Side-chain swaps in a minibinder against ribosomal protein L23

The target is RPL23A (L23.e), a protein of the eukaryotic 60S ribosomal subunit. The site is a largely nonpolar patch of strands bordered by loops that carry several charged residues.

Target sequence: MSKAAVGTKFRMTLALPVGAVMNCADNSGAKNLFVIAVHGIGARLNRLPAAAAGDMVVASVKKGKPELLMPAVVVRQRKPWRRRDGVFLYFEDNAGVIVNPKGEMKGSAITGPVAKECADIWPRIASNAGTVV

Starting binder, a helical chain of 77 residues: SGGVIRMMLEFLKEKLYEKRENLSPEIVGEALMEFFDYLKEEGYPEEYDEMRDETKENIEENLIVKILVDKFKRELQ

Here is the predicted structure of the unmutated complex.
Amino acid sequence: MSKAAVGTKFRMTLALPVGAVMNCADNSGAKNLFVIAVHGIGARLNRLPAAAAGDMVVASVKKGKPELLMPAVVVRQRKPWRRRDGVFLYFEDNAGVIVNPKGEMKGSAITGPVAKECADIWPRIASNAGTVV
Amino acid sequence: SGGVIRMMLEFLKEKLYEKRENLSPEIVGEALMEFFDYLKEEGYPEEYDEMRDETKENIEENLIVKILVDKFKRELQ
């Protein structure tokens, strides 16, 4: 407990390296999100650039013709991770939602569950989630 | 479907290599705007003009630019 502050994200197993493709779980019209870069990695040389549920990434999305760069937040991951109570969880897919820099969703609805770790960090995502697990 | 994004990443890697020791939001953001200018000259959709304008508006605080700085600092060293 003293090594992890109350109210901060418990360390998760990283699920999505740069180059990964995840489903777009919102109703913005994008189908897939290609991870270009992960927010918060910095210059740490011994850490792979990879994301977990709740992390923000820069993603490439298709919406009509143009390939656009958009911030996105991971809402589900296939890679199992451990919660503070010792329970391991995983989702059936990797999924993210498109956001603006303030964390407001481009879409208005999320298909499928949202990890609690994501919902705890991103209020706008939590408000659009039908199910938080 | 990685055509434009792959072009962008290759352009940025080449453009930023000689400045790799001193990458900053200004340097990366300007390189990105140069890429979008190239797309405009080549007749690509105007949505890229909008991305260019968003990049320019607050280059030092632009979230995408800041994340790309960290990416290229890691990848070009």

All structures and binding effects described here come from computation rather than measurement. Each mutant is compared with the parent sequence, the best design up to that point. Target residues are labeled as such, and all others belong to the binder.

1. With Glu47 to Ser, Tyr48 to Arg and Ile64 to Glu introduced, predicted affinity falls sharply. In the parent, Glu47 and Tyr48 of helix 3 rest on target Pro66, while Ile64 of helix 4 sits against target Val58, Leu69 and Pro71. The mutant has no reliable bound structure. Burying a charge among those nonpolar residues is a plausible cause, although the swaps cannot be separated.

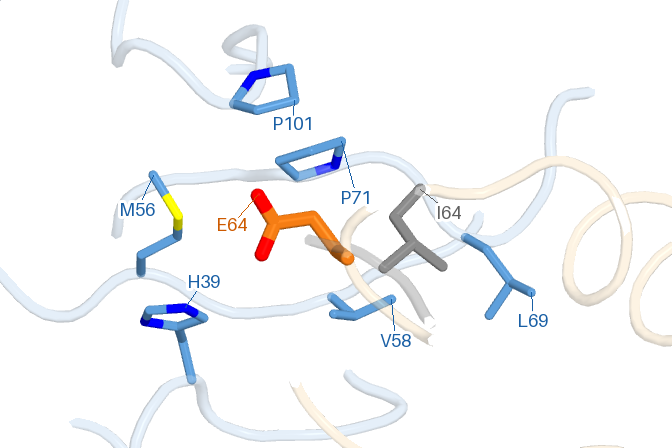
Ile64 to Glu near target Val58, Leu69 and Pro71, with the old side chain gray, the new one orange and target residues blue. Throughout, dashed lines are the polar contacts of just the one model drawn; the description keeps to bonds found in a majority of the models.

2. Per the model, Leu68 to Phe probably enhances recognition of the target. On helix 4, the leucine only grazes target Ile36, whereas the phenylalanine lies against target Ile36, Ala37, Val58 and Leu69. The larger ring seems to fill unused hydrophobic space. This mutant becomes the parent sequence.

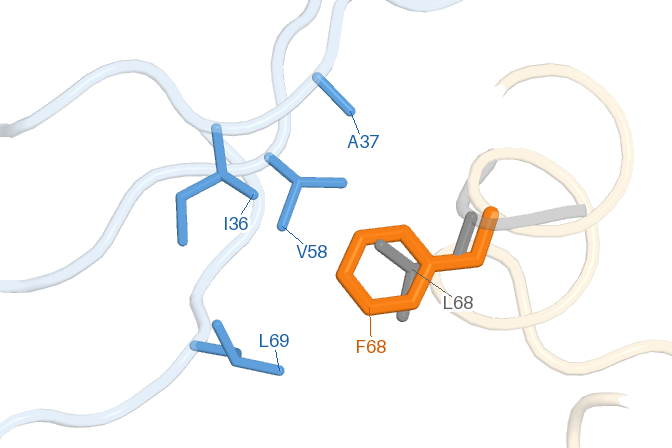
Leu68 to Phe beside target Ile36, Ala37, Val58 and Leu69.

3. The Met51 to Tyr mutant is expected to bind far less tightly than the parent sequence. Met51, on helix 3, touches target Leu68 and Leu69, and with tyrosine no convincing complex forms. In this background, a rigid ring may fit less readily than a flexible chain.

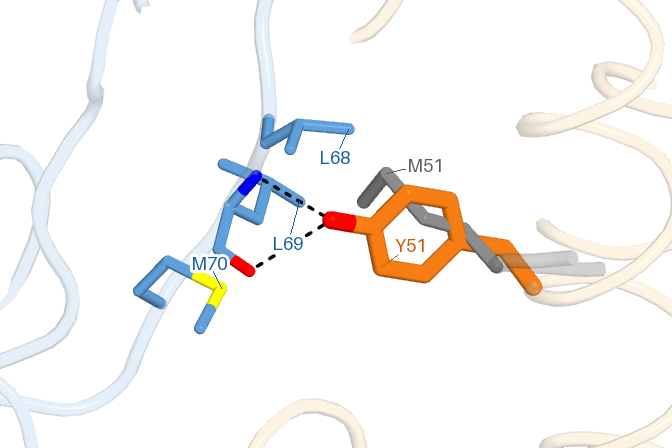
Met51 to Tyr beside target Leu68, Leu69 and Met70.

4. For Ile5 to Val with Leu63 to Gly, the computed verdict is strongly unfavorable. The parent's Ile5, on helix 1, meets target Ile36, Ser60, Glu67 and Leu69, and Leu63 covers target Met56, Pro71 and Pro101. The mutant's placement is uncertain. Glycine removes that cover and may loosen helix 4, though valine could also contribute.

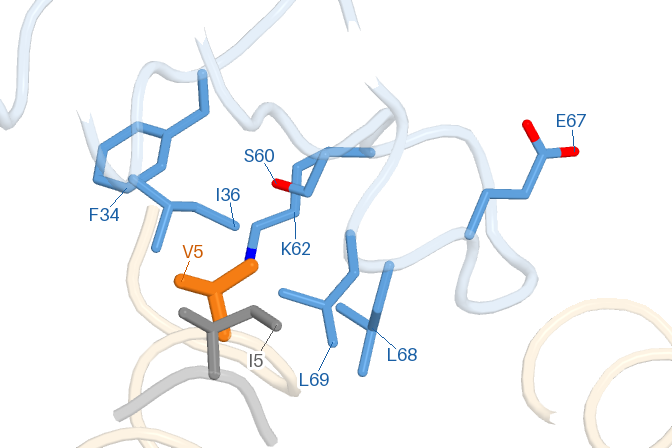
Ile5 to Val near target Ile36, Ser60, Glu67 and Leu69.

5. With Tyr48 to Ile and Phe68 to Val in place, the binder is predicted to underperform the parent sequence badly. It no longer docks convincingly. Isoleucine cannot reproduce the hydrogen bond from Tyr48 to the backbone of target Glu67, and valine is probably too short to replace the ring on the strands.

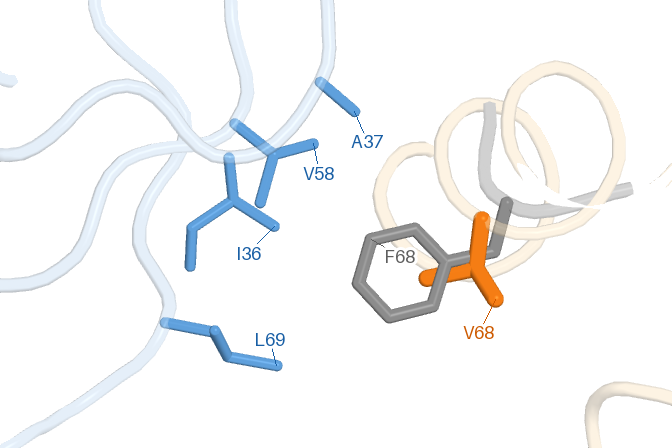
Phe68 to Val, overlaid on the parent's pose, near target Ile36, Ala37, Val58 and Leu69.

6. Together, Glu26 to Lys, Glu50 to Lys and Met51 to Tyr are modeled as an affinity-enhancing change. Position 26 makes no lasting target contact before or after. Lys50 forms a salt bridge with target Glu67, which Glu50 did not engage. Tyr51 keeps methionine's packing partners and adds hydrogen bonds to target Glu67 and the backbone of target Leu68. Since this tyrosine fares poorly alone, it apparently depends on the accompanying swaps, most plausibly Lys50. All three are carried forward.

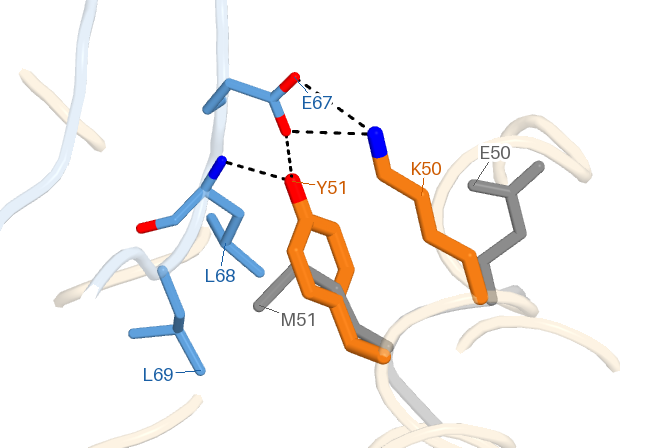
Met51 to Tyr and Glu50 to Lys beside target Glu67, Leu68 and Leu69.

7. With Lys50 to Ala and Phe68 to Ile introduced, computed affinity drops steeply. No dependable binding mode emerges. Alanine cannot pair with target Glu67, and isoleucine probably covers target Ile36, Ala37 and Val58 less well than the ring does.

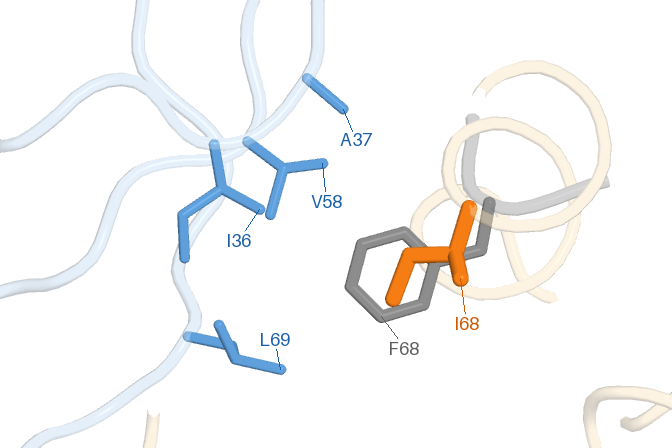
Phe68 to Ile beside target Ile36, Ala37, Val58 and Leu69.

8. Per the model, Ile5 to Lys, Leu9 to Arg and Ile64 to Trp probably impair recognition severely. The parent's Ile5 and Leu9 both touch target Ile36, and Ile64 fits against target Val58, Leu69 and Pro71. Charges beside a nonpolar surface, an oversized ring, or both could explain why the mutant finds no clear position.

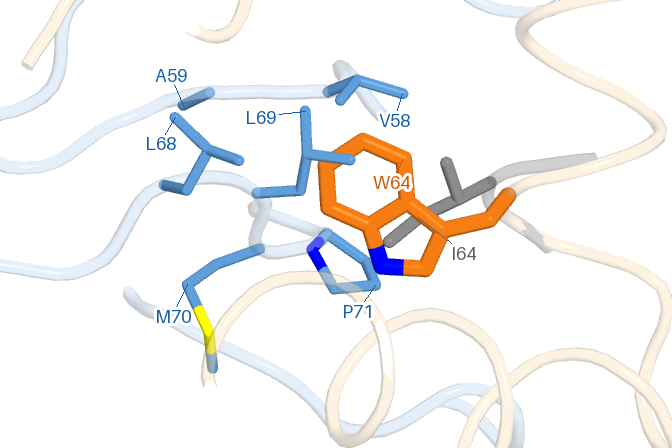
Ile64 to Trp, overlaid on the parent's pose, near target Val58, Leu69 and Pro71.

9. The mutant combining Ile67 to Leu and Lys71 to Met is expected to bind less tightly than the parent sequence. On helix 4, leucine trades target Ala37 for target Val57, while methionine settles on target Ala37, which lysine only brushed. These contacts do not clearly explain the decline.

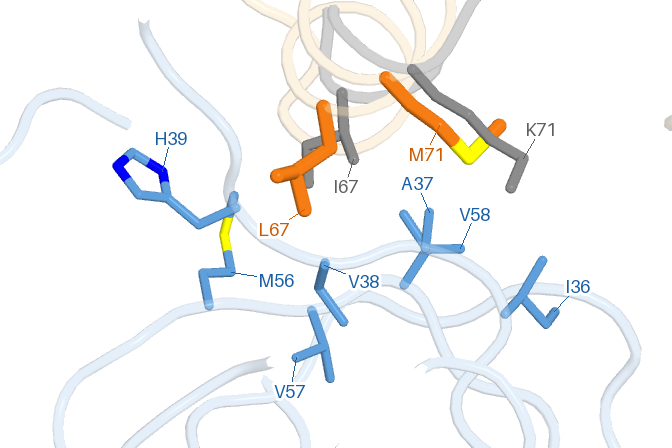
Ile67 to Leu and Lys71 to Met near target Ala37, His39, Val57 and Val58.

10. For Ile5 to Thr with Asp49 to Ser, the predicted verdict is strongly favorable. Thr5 stays on target Ile36 but leaves target Leu68, which Met8 now reaches. Phe68 regains target Leu69, and Lys71 hydrogen-bonds to the backbone of target Ile36, although Leu9 and Ile67 lose some packing. Neither residue at position 49 holds a target contact. The binder may be seating itself better, but neither swap can take sole credit. Both enter the parent sequence.

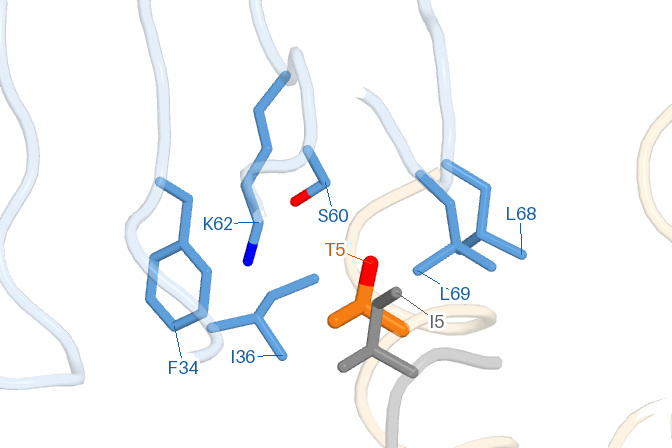
Ile5 to Thr near target Ile36, Ser60 and Leu68.

11. With Phe36 to Met in place, the modeled binder falls far short of the parent sequence. The ring, on helix 2, lies against target Leu68 and Leu69, whereas methionine scarcely reaches the former. Tyr51 also loses its hydrogen bonds to this loop, suggesting that Phe36 supports neighboring contacts as well as its own.

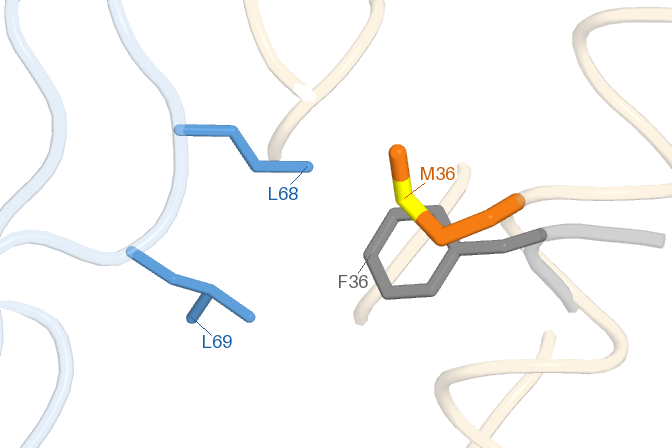
Phe36 to Met beside target Leu68 and Leu69.

12. Tyr48 to Gln with Ile67 to Ser is computed to be a strongly affinity-reducing change. Gln48 gives up tyrosine's contact with target Leu68. Ser67 hydrogen-bonds to target His39 but loses isoleucine's packing against target Ala37, His39 and Val58. The polar bond apparently cannot repay the lost nonpolar contact.

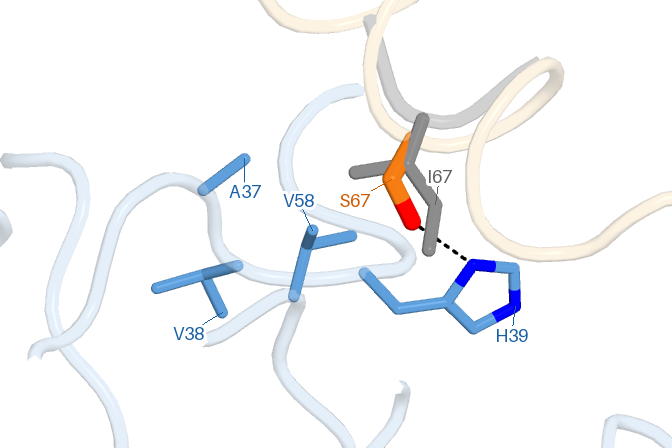
Ile67 to Ser near target Ala37, His39 and Val58.

13. With Leu9 to Gln, Leu63 to Ala and Phe68 to Gly introduced, predicted affinity plunges. No trustworthy complex results. Leu9 hardly meets the target in the parent, so the likelier cause is stripping helix 4 of the side chains that cover target Met56, Val58 and their neighbors.

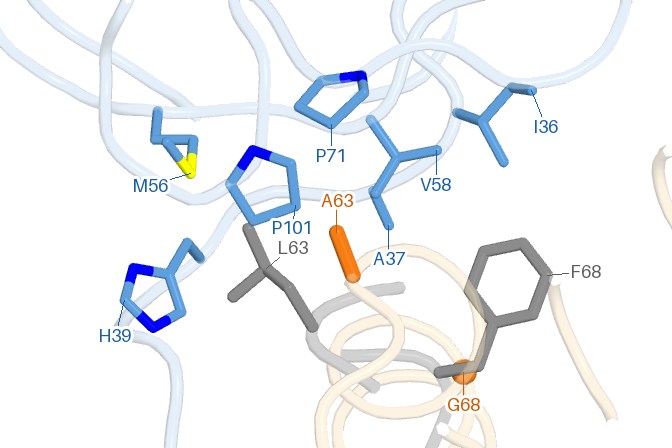
Phe68 to Gly and Leu63 to Ala, overlaid on the parent's pose, near target Ile36, Met56, Val58 and Pro101.

14. Per the model, Leu9 to Ile, Arg74 to Glu and Gln77 to Lys probably leave recognition about the same. Position 9 still only skims target Ile36. Glu74 loses arginine's hydrogen bonds to the backbone of target Arg44, Leu45 and Arg47, and Lys77 loses glutamine's contact with target Leu45. These contacts at the binder's end seem to add little. The parent sequence is retained.

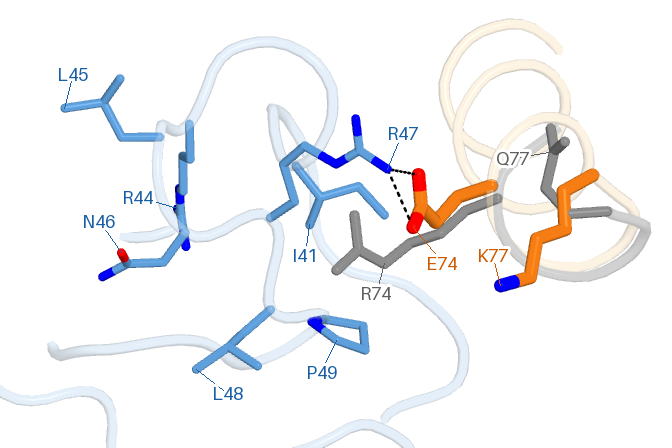
Arg74 to Glu and Gln77 to Lys near target Arg44, Leu45 and Arg47.

15. The Lys71 to Ile mutant should, by prediction, bind much less tightly than the parent sequence. Isoleucine still touches target Ala37 but cannot hydrogen-bond to the backbone of target Ile36. Met8, Leu32 and Phe68 also lose contacts, while Leu63 and Ile67 gain some, so the lysine may help set the binder's position.

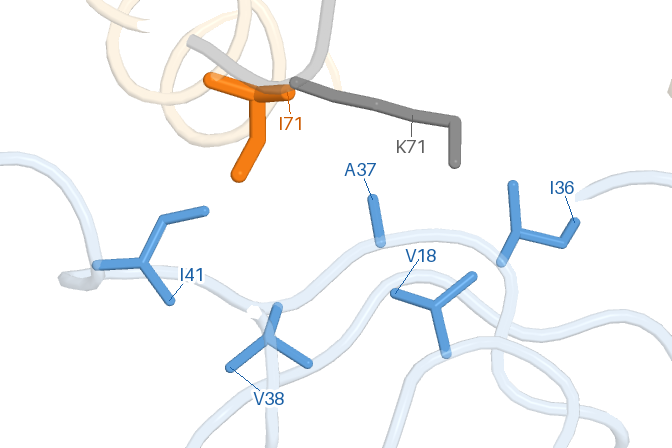
Lys71 to Ile near target Ile36, Ala37 and Val38.

16. For Thr5 to Ile, Phe68 to Leu and Asp70 to Glu, the computed verdict is strongly unfavorable. Ile5 adds contacts with target Ser60 and Leu68, and Glu70 exchanges packing against target Gly42 for hydrogen bonds to target His39 and the backbone of target Gly40. However, the binder's Leu68 has no steady hold on the strands, and Met8 loses target Leu68. Undoing two earlier swaps probably outweighs the additions.

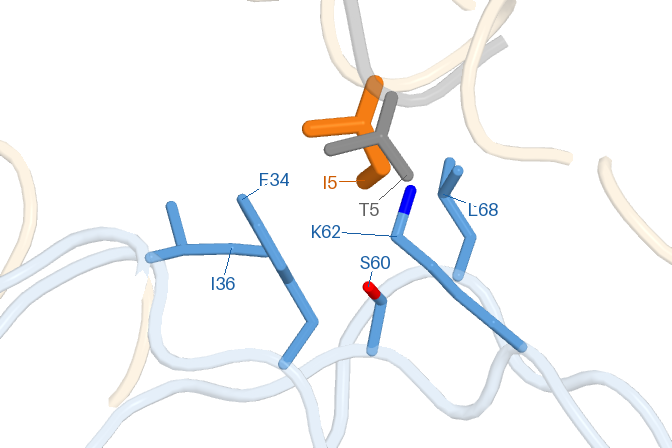
Thr5 to Ile near target Ile36, Ser60 and Leu68.

The best design overall is mutant 10, which has a confidently modeled interface and is predicted to bind far better than the start. It carries Ile5 to Thr, Glu26 to Lys, Asp49 to Ser, Glu50 to Lys, Met51 to Tyr and Leu68 to Phe.

Final sequence: SGGVTRMMLEFLKEKLYEKRENLSPKIVGEALMEFFDYLKEEGYPEEYSKYRDETKENIEENLIVKIFVDKFKRELQ

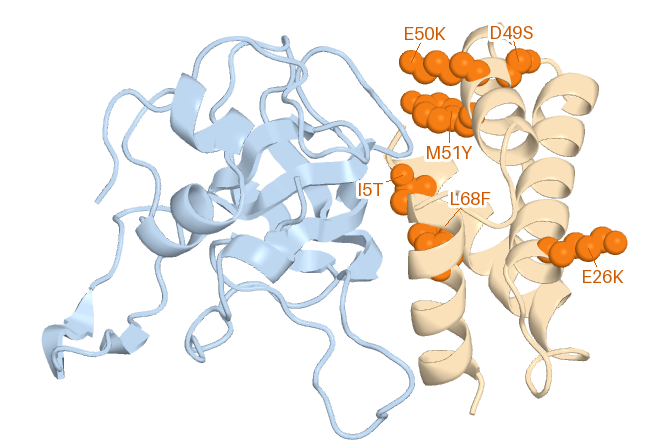
The final complex, with the target pale blue, the binder pale orange and side chains that differ from the start as orange spheres.

Against the target's strands, the predictions favor a hydrophobic face on helix 4: aliphatic side chains at 63, 64 and 67 and an aromatic ring at 68, with Lys71 bonding to the target backbone alongside. Around target Glu67, Leu68 and Leu69, they favor aromatic residues at 36 and 48, and Tyr51 when Lys50 accompanies it. The small polar pair Thr5 and Ser49 is also preferred, while positions 74 and 77 appear tolerant. They disfavor shrinking or charging the hydrophobic face, removing the ring at 36, making position 71 nonpolar and introducing Tyr51 alone, although several of these lessons rest on combined swaps.